The target was a DUF6124 family protein from an unclassified Pseudomonas. Its site was almost wholly helical, mixing acidic and basic side chains with small, uncharged ones.

Target sequence: MSNNSQTPTLAQLIDETDELLRCVKATAYESADNLKGSQRDHSLSVVHLLEVIQGKVTQMARIQAAGQP

Starting antibody Fv: VH: EVQLVESGGGLVQPGGSLRLSCAASGFTFSSYSMTWVRQAPGKGLEWVSYIYKSGYFTYYADSVKGRFTISRDNSKNTLYLQMNSLRAEDTAVYYCARIQLYYSGIAFDVWGQGTLVTVSS VL: DIQMTQSPSSLSASVGDRVTITCQASQDVLTYLNWYQQKPGKAPKLLIYDASFLQTGVPSRFSGSGSGTDFTFTISSLQPEDIATYYCQQTREIRSTFGQGTKVEIK

Structure prediction before any mutation:
């Protein structure tokens, strides 16, 4: 962040979002591992949704990288 | 000159404890998540633990969960690994490493030289 | 956990040979796959990240390819200084895992 500290680049935002998604996914999975029945199913659905969101962030990263020489 | 230097390894009996330190220099330590990786003699690499850059989120390999604690002091540019209830299978060279982000991917781009932990009676 | 299996476990080749190492993941890891070089008595060194991108300072004779579950690492012309053990690593999860390693020697 050598620019304005309140104005990160798109690439920096993508990278930071991906790391946080990996962390949230790991936390949600550990929470599901400690649950049973419908509570476990709901927590695992959060893991699945996070995987979908991470896929979109990966796609953004690929689009961003393709736009760079 | 980005540098990581581990210390605190040594010989310990089963059931004992050790605390490893990893001193960071040449970069803004508080901006990077960090990890520990170990390597048993003659064996491959095994991820041990991860700590988020703020220190609030930690994750562990199943083989060490409940026995090891990763922590960091960003004011001292130092990463720690508290190892309790040590077992013979914990014998390894322990490396600290810096986590670099690459377009939604991660890699361990800087490694220390390692510190040897030997657990034997 | 996602298991990573490298093949072969060791190989011996002549200077100038093309060397190929494969890495197979037990689950889809997309392109979140890195390659490391470790010389005896030294820490690992990052060579390739995100399956195919060279880390800064790494010679162009090193390359990587693949996605999903099957990945390949290639040294196009083996040099004496390339004697090392090579490891793949998946990072799709925070709980990353390494392959068992491939030892490369000069015959």
């Amino acid at each position: 962040m050598s620019n304005n500290s309140q104005t990160p680049t798109l690439a920096q935002l993508i990278d930071e979002t991906d790391e946080l998604l990996r962390c949230v996914k790991a936390t949600a999975y550990e929470s599901a591992d400690n649950l049973k029945g419908s509570q476990r199913d709901h927590s695992l659905s959060v893991v699945h949704l996070l995987e979908v969101i991470q896929g979109k962030v990966t796609q953004m990263a690929r689009i961003q990288a393709a736009g760079q020489p | 000159e980005v540098q990581l230097v581990e210390s605190g390894g040594g010989l310990v009996q089963p059931g004992g404890s050790l605390r490893l330190s990893c001193a960071a220099s040449g970069f803004t330590f508080s901006s990077y998540s960090m990890t520990w990786v170990r390597q048993a003699p003659g064996k491959g690499l095994e991820w041990v633990s991860y700590i988020y850059k703020s220190g609030y989120f930690t994750y562990y390999a199943d083989s060490v969960k409940g026995r090891f604690t990763i922590s960091r002091d960003n004011s001292k540019n130092t990463l720690y690994l508290q190892m309790n209830s040590l077992r013979a299978e914990d014998t390894a060279v322990y490396y600290c490493a810096r986590i670099q982000l690459y377009y939604s991917g991660i890699a361990f781009d800087v490694w220390g030289q390692g510190t040897l932990v030997t657990v034997s009676s | 956990d996602i298991q990573m299996t490298q093949s072969p476990s060791s190989l011996s080749a002549s200077v100038g040979d093309r060397v190929t190492i494969t890495c197979q993941a037990s689950q889809d890891v997309l392109t979140y796959l890195n390659w490391y070089q470790q010389k005896p008595g030294k820490a690992p060194k990052l060579l390739i990240y995100d399956a195919s991108f060279l880390q800064t300072g790494v010679p162009s004779r090193f390359s990587g390819s693949g996605s999903g579950t099957d990945f390949t690492f290639t040294i196009s012309s083996l040099q004496p200084e390339d004697i090392a053990t090579y490891y793949c690593q998946q990072t799709r999860e925070i709980r990353s895992t390494f392959g068992q390693g491939t030892k490369v020697e000069i015959k």

All structures and outcomes were computed, not measured. Residues were numbered sequentially along each chain, with VH and VL marking the binder's.

## Design 1

With VH Leu101 to Phe, VH Ile106 to Met, VL Arg92 to Lys and VL Glu93 to Ile, the starting Fv was predicted to be outperformed. VH Phe101 kept leucine's packing against target Asp15 and Glu19 and added Asp18 and Arg22, while VH Met106 also reached that arginine. VL Lys92 gave up a backbone hydrogen bond to target Arg22 but eased a close approach of like charges at target Lys25. No single substitution could be credited, and all four entered the working design.

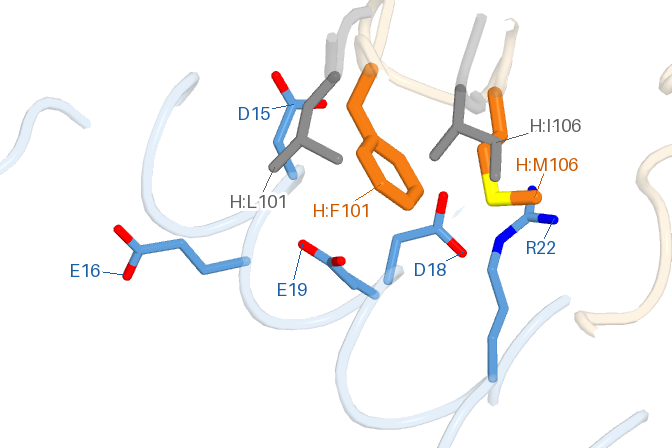
VH Leu101 to Phe and Ile106 to Met beside target Asp15, Asp18, Glu19 and Arg22, with old side chains gray, new ones orange and target residues blue. Dashes in these pictures mark polar contacts in a single prediction; the description keeps to bonds found in a majority of the models.

## Design 2

After VH Phe101 to Tyr and VL Tyr32 to Trp, predicted binding went down. VH Tyr101 stayed against target Glu19 and Arg22 but left Asp15 and Asp18. VL Trp32, lacking a hydroxyl, traded a hydrogen bond to target Thr58 for packing against Gln54 and Thr58. Either could have been responsible, and neither was kept.

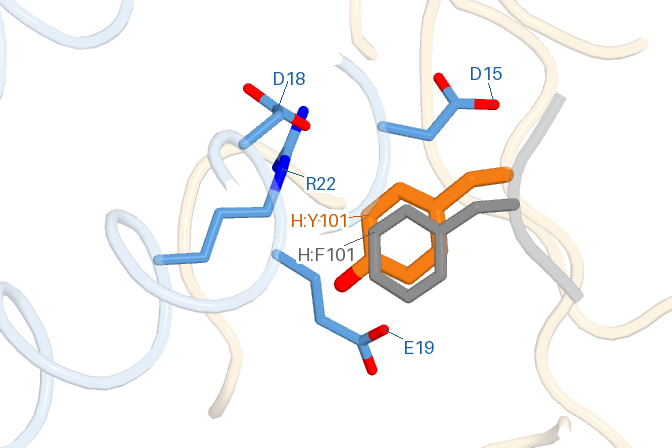
VH Phe101 to Tyr beside target Asp15, Asp18, Glu19 and Arg22.

## Design 3

With VH Ser33 to Asn, Tyr52 to Trp, Tyr103 to Pro and Ser104 to Tyr, the Fv ranked far below the working design in predicted binding. No reliable arrangement emerged, leaving the new contacts unknown. VH Ser33 and Tyr52 had both engaged target Glu19, and VH Tyr103 had bonded to target Asp15 through its backbone, which proline, lacking an amide hydrogen, could not be expected to do.

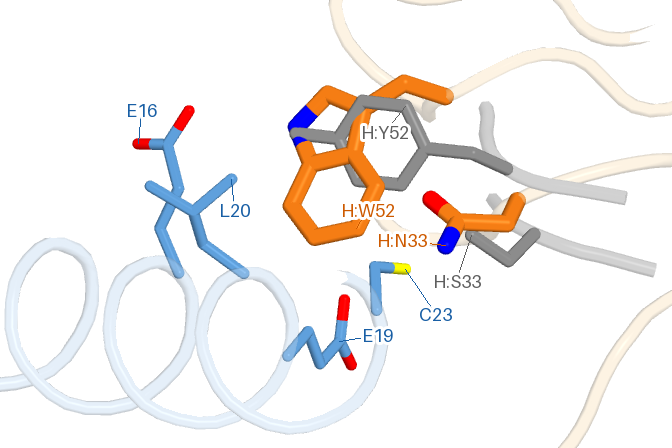
VH Tyr52 to Trp and Ser33 to Asn near target Glu16, Glu19, Leu20 and Cys23.

## Design 4

This design carried VH Phe101 to Asn with VL Val29 to Ile, Ile93 to Gly and Arg95 to Lys; modelled affinity roughly matched that of the working design, which was retained. VH Asn101 lost the ring's broad packing and only grazed target Asp15. However, VL Lys95 formed a salt bridge with target Glu30, and VL Tyr32 and Lys92 gained contacts around target Gln54. Gains in VL may have offset the loss in VH.

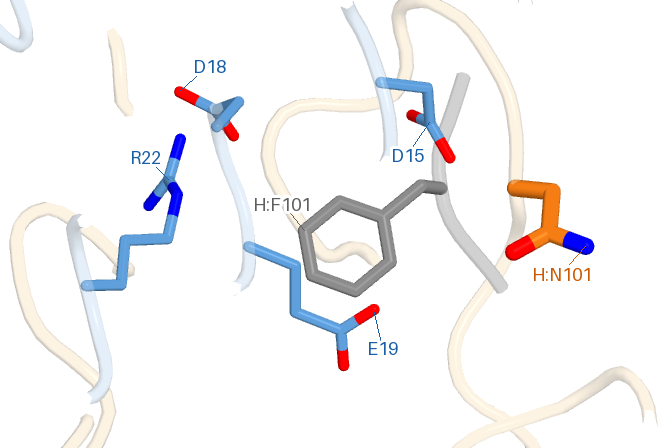
VH Phe101 to Asn beside target Asp15, Asp18, Glu19 and Arg22.

## Design 5

Against VH Tyr59 to Arg and Tyr102 to Thr, the working design remained the better predicted binder. In CDR-H2, VH Tyr59 had lain across target Cys23, Ala26 and Thr27. Arginine preserved a hydrogen bond to target Thr27 and paired with Glu30, but lost both the packing and the backbone bond at Cys23. VH position 102 stayed peripheral, suggesting that the salt bridge was poor compensation for the ring.

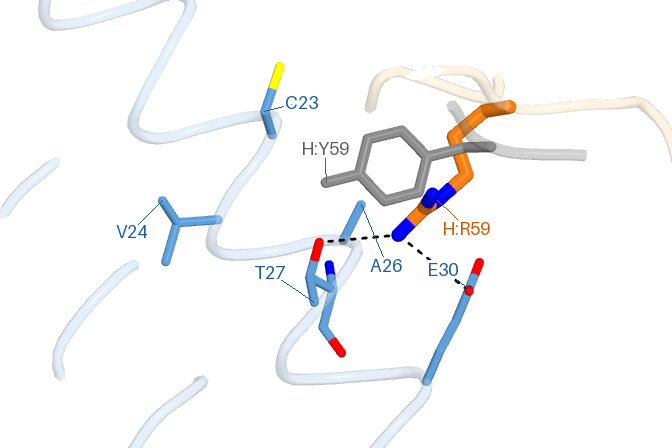
VH Tyr59 to Arg beside target Cys23, Ala26, Thr27 and Glu30.

## Design 6

After VH Tyr50 to Leu and Tyr103 to Asp, predicted binding fell steeply, and the complex could not be modelled with confidence. Leucine could not reproduce the hydrogen bond from VH Tyr50 to target Glu19. Aspartate replaced a ring resting on target Ala11, Ala61 and Ala65, and its charge was plausibly unwelcome near target Asp15.

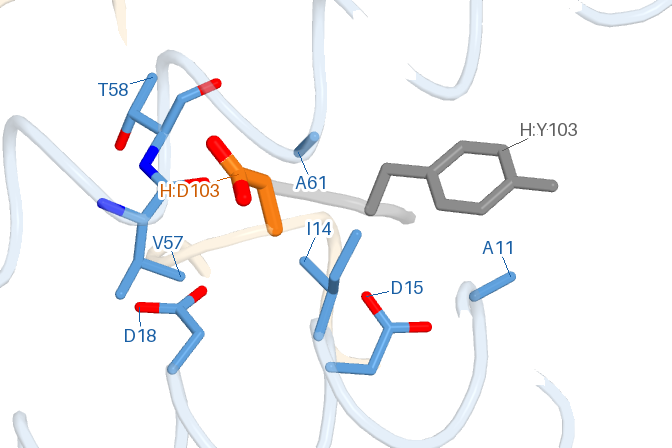
VH Tyr103 to Asp, laid onto the earlier design's pose, near target Ala11, Asp15, Asp18 and Ala61.

## Design 7

With VH Tyr52 to Ile and Phe57 to Tyr, the Fv was predicted to rank far below the working design. The original CDR-H2 rings had covered target Glu19, Leu20 and Cys23. A branched side chain or an added hydroxyl may have fitted this patch poorly, but no dependable structure showed how.

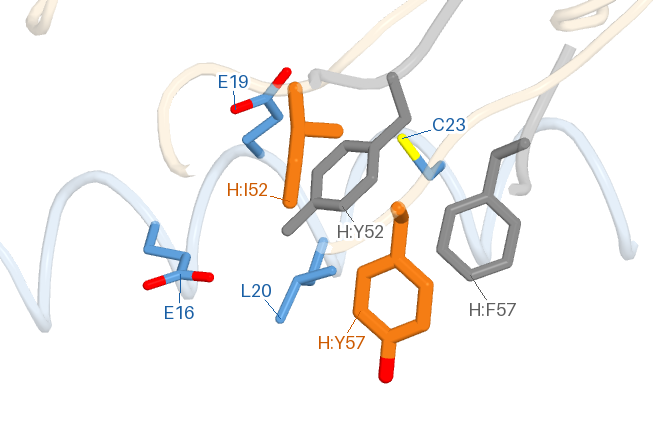
VH Tyr52 to Ile and Phe57 to Tyr near target Glu19, Leu20 and Cys23.

## Design 8

The substitutions were VH Ala107 to Leu and VL Tyr32 to Phe; computed affinity increased, and both joined the working design. VL Phe32 leaned on target Thr58 where tyrosine had hydrogen-bonded, so that bond appeared dispensable. VH position 107 made no lasting target contact in either form. Nearby, VH Tyr103 reached target Gln64 and VH Ser104 bonded to target Asp18, while VH Met106 loosened from target Arg22, suggesting that CDR-H3 had resettled.

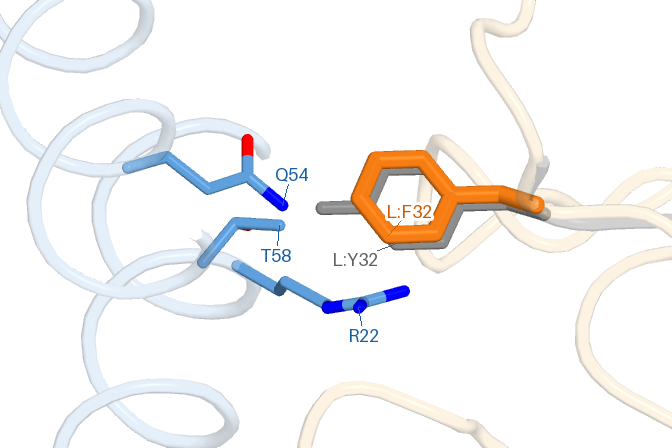
VL Tyr32 to Phe beside target Arg22, Gln54 and Thr58.

## Design 9

With VL Leu30 to Tyr and Gln55 to Tyr, the working design was about equalled in predicted binding and stayed unchanged. Neither position engaged the target steadily, before or after. Elsewhere, VL Lys92 gained a salt bridge to target Glu51, while VH Ser104 lost its bonds to target Asp15 and Asp18.

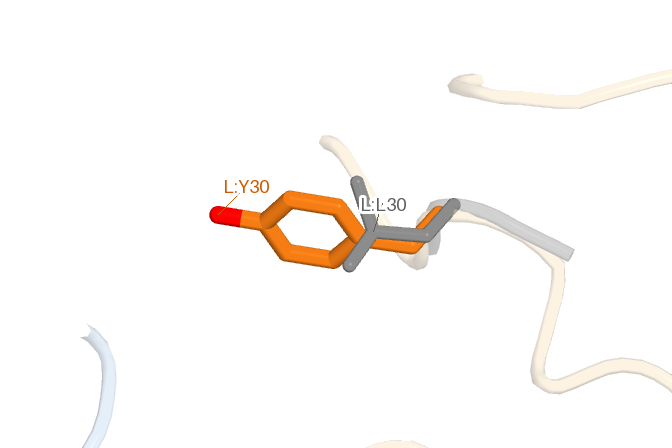
VL Leu30 to Tyr, with no target residue close enough to be drawn.

## Design 10

After VH Ser33 to Arg, Tyr52 to His, Tyr103 to Arg and Ser104 to Leu, predicted binding dropped sharply. No trustworthy complex was obtained. VH Ser104 had hydrogen-bonded to target Asp15 and Arg22 through its backbone, and to Asp18 and Thr58 through a hydroxyl that leucine lacked. The other substitutions replaced partners of target Glu19 and the alanine patch, so the cause could not be narrowed down.

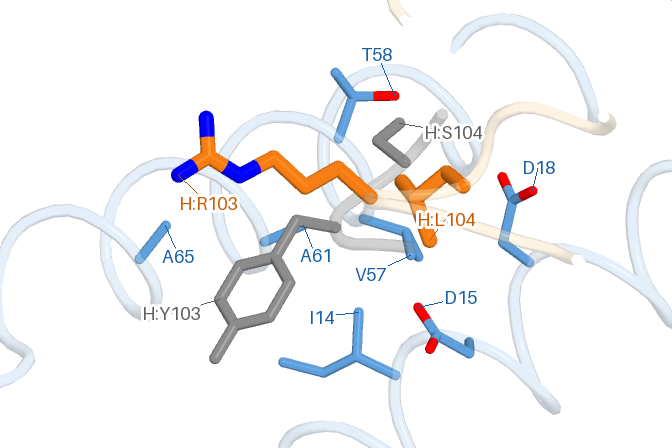
VH Ser104 to Leu and Tyr103 to Arg near target Asp15, Asp18, Thr58 and Ala61.

## Design 11

With VH Tyr103 to Val and VL Lys92 to Asn, the Fv ranked below the working design as a predicted binder. Valine kept the backbone bond to target Asp15 and contact with Ala65, but no longer spanned Ala11, Ala61 and Gln64. VH Ser104 also lost its bond to target Asp18. A new backbone bond from VL Asn92 to target Arg22 apparently did not repay these losses.

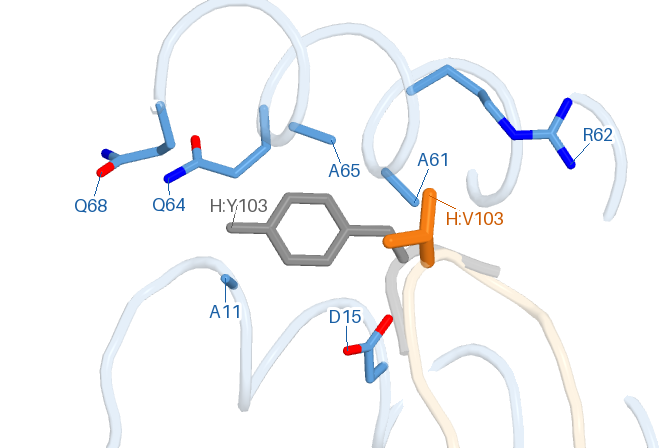
VH Tyr103 to Val beside target Ala11, Asp15, Ala61, Gln64 and Ala65.

## Design 12

This design introduced VH Gln100 to Tyr and Gly105 to Ala; predicted affinity rose, and both were carried forward. Neither CDR-H3 position touched the target consistently before or after, so contacts did not explain the gain. Alanine permits fewer backbone conformations than glycine and may have steadied the loop, but it was not tested alone.

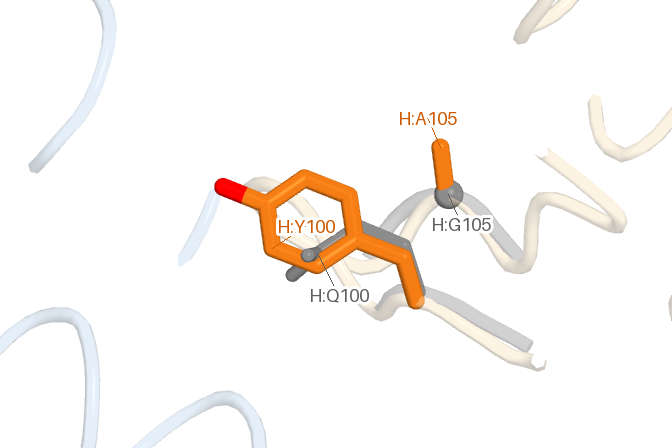
VH Gln100 to Tyr and Gly105 to Ala, with no target residue near enough to appear.

## Design 13

Against VH Tyr50 to Ile, Lys53 to Arg and Tyr102 to Arg with VL Thr91 to Tyr, the working design was by far the better predicted binder. VH Ile50 lost both the hydrogen bond to target Glu19 and the packing against Cys23. At VH position 53, the salt bridge moved from target Glu16 to Glu19. The other two positions kept their contacts, but VH Tyr103 withdrew from target Ala11 and Ala61, suggesting disruption beyond CDR-H2.

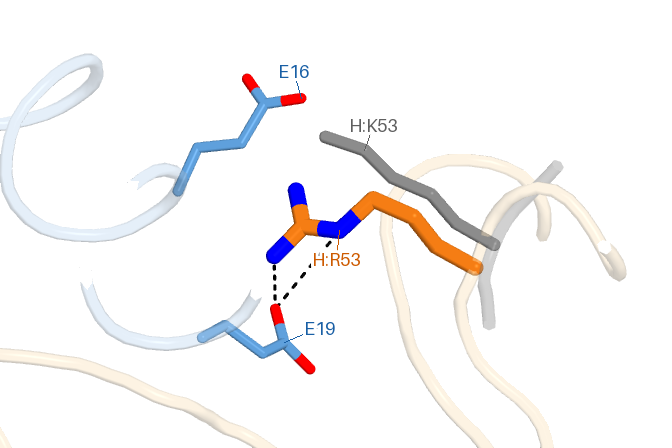
VH Lys53 to Arg beside target Glu16 and Glu19.

## Design 14

After VH Phe101 to Leu, VH Met106 to Ile, VL Phe32 to Tyr and VL Lys92 to Arg, all returns to starting residues, modelled binding declined. VH Leu101 no longer reached target Arg22, though VH Ile106 did. Hydrogen bonds to target Thr58 and Arg22 returned, but VL Arg92 again brought positive charge close to target Lys25. Repulsion and the missing ring may have outweighed the restored bonds.

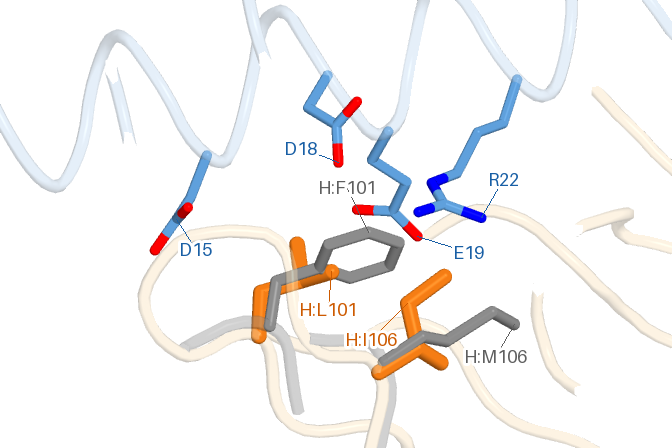
VH Phe101 to Leu and Met106 to Ile beside target Asp15, Asp18, Glu19 and Arg22.

## Design 15

With VH Phe101 to Lys and Ser104 to Tyr, the Fv was expected to bind far less well than the working design. VH Lys101 paired with target Asp18 but sat near the like-charged Arg22. VH Tyr104 lay against target Thr58, Ala61 and Arg62, forfeiting serine's hydrogen bonds to Asp15, Asp18 and Thr58. Added bulk seemed a poor replacement for that polar network.

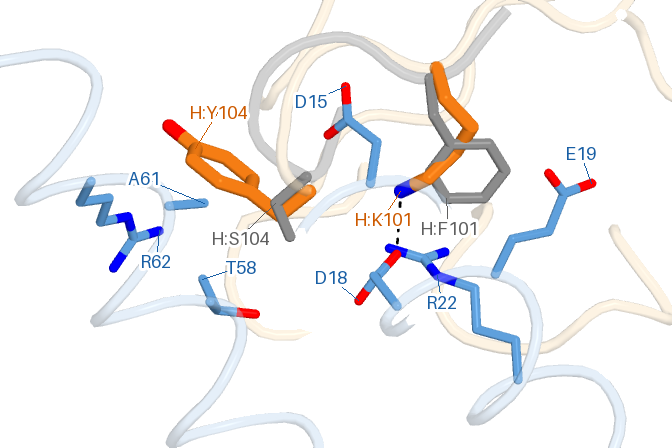
VH Ser104 to Tyr and Phe101 to Lys near target Asp15, Asp18, Arg22 and Thr58.

## Design 16

The substitutions were VH Tyr59 to Trp and VL Ile93 to Leu; computed affinity decreased. Tryptophan still covered target Cys23 and Ala26 but lost the hydrogen bonds to Thr27 and the Cys23 backbone, and VH Tyr50 and Phe57 slipped off that cysteine. VL position 93 remained marginal, so tyrosine's shape and hydroxyl probably mattered beyond aromaticity alone.

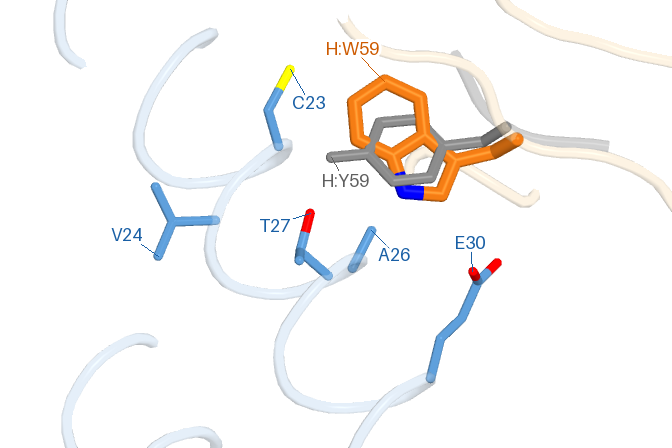
VH Tyr59 to Trp beside target Cys23, Ala26, Thr27 and Glu30.

## What the predictions favored

Design 12, which included the substitutions of designs 1 and 8, was best overall. It had a confidently modelled interface and was predicted to bind far better than the starting Fv.

Final sequence: VH: EVQLVESGGGLVQPGGSLRLSCAASGFTFSSYSMTWVRQAPGKGLEWVSYIYKSGYFTYYADSVKGRFTISRDNSKNTLYLQMNSLRAEDTAVYYCARIYFYYSAMLFDVWGQGTLVTVSS VL: DIQMTQSPSSLSASVGDRVTITCQASQDVLTFLNWYQQKPGKAPKLLIYDASFLQTGVPSRFSGSGSGTDFTFTISSLQPEDIATYYCQQTKIIRSTFGQGTKVEIK

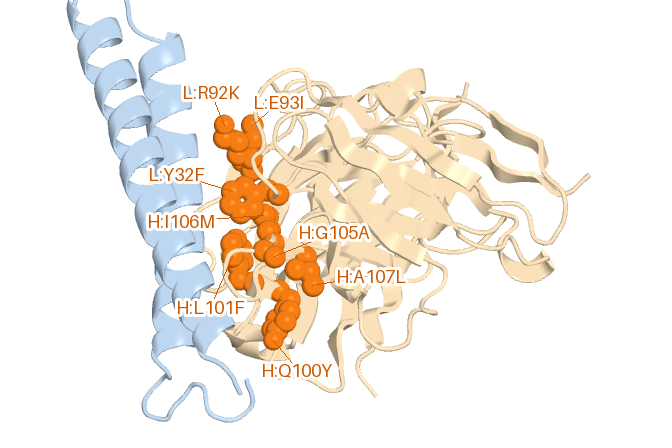
The final complex, with the target pale blue, the binder pale orange and side chains that differ from the start as orange spheres.

The predictions favored aromatic rings laid along the target's helices and secured by hydrogen bonds. VH Ser33 and Tyr50 offered hydroxyls to target Glu19, VH Tyr52, Phe57 and Tyr59 covered the surface around target Cys23, and VH Tyr103 spanned the alanine patch. VH position 104 appeared to need a small, polar side chain. Phenylalanine at VH 101 and VL 32 accompanied gains, though neither was isolated. Target Arg22 was held by the backbones of VH Ser104 and VL Thr91, while VH Lys53, VH Lys65 and VL Asp50 complemented target Glu16, Glu30 and Arg62, respectively.

The predictions disfavored designs that replaced the tyrosines at VH 50, 52, 59 or 103, enlarged VH Ser104, or pressed positive charge close to target Arg22 or Lys25. Because substitutions always came in groups, each preference remained an inference.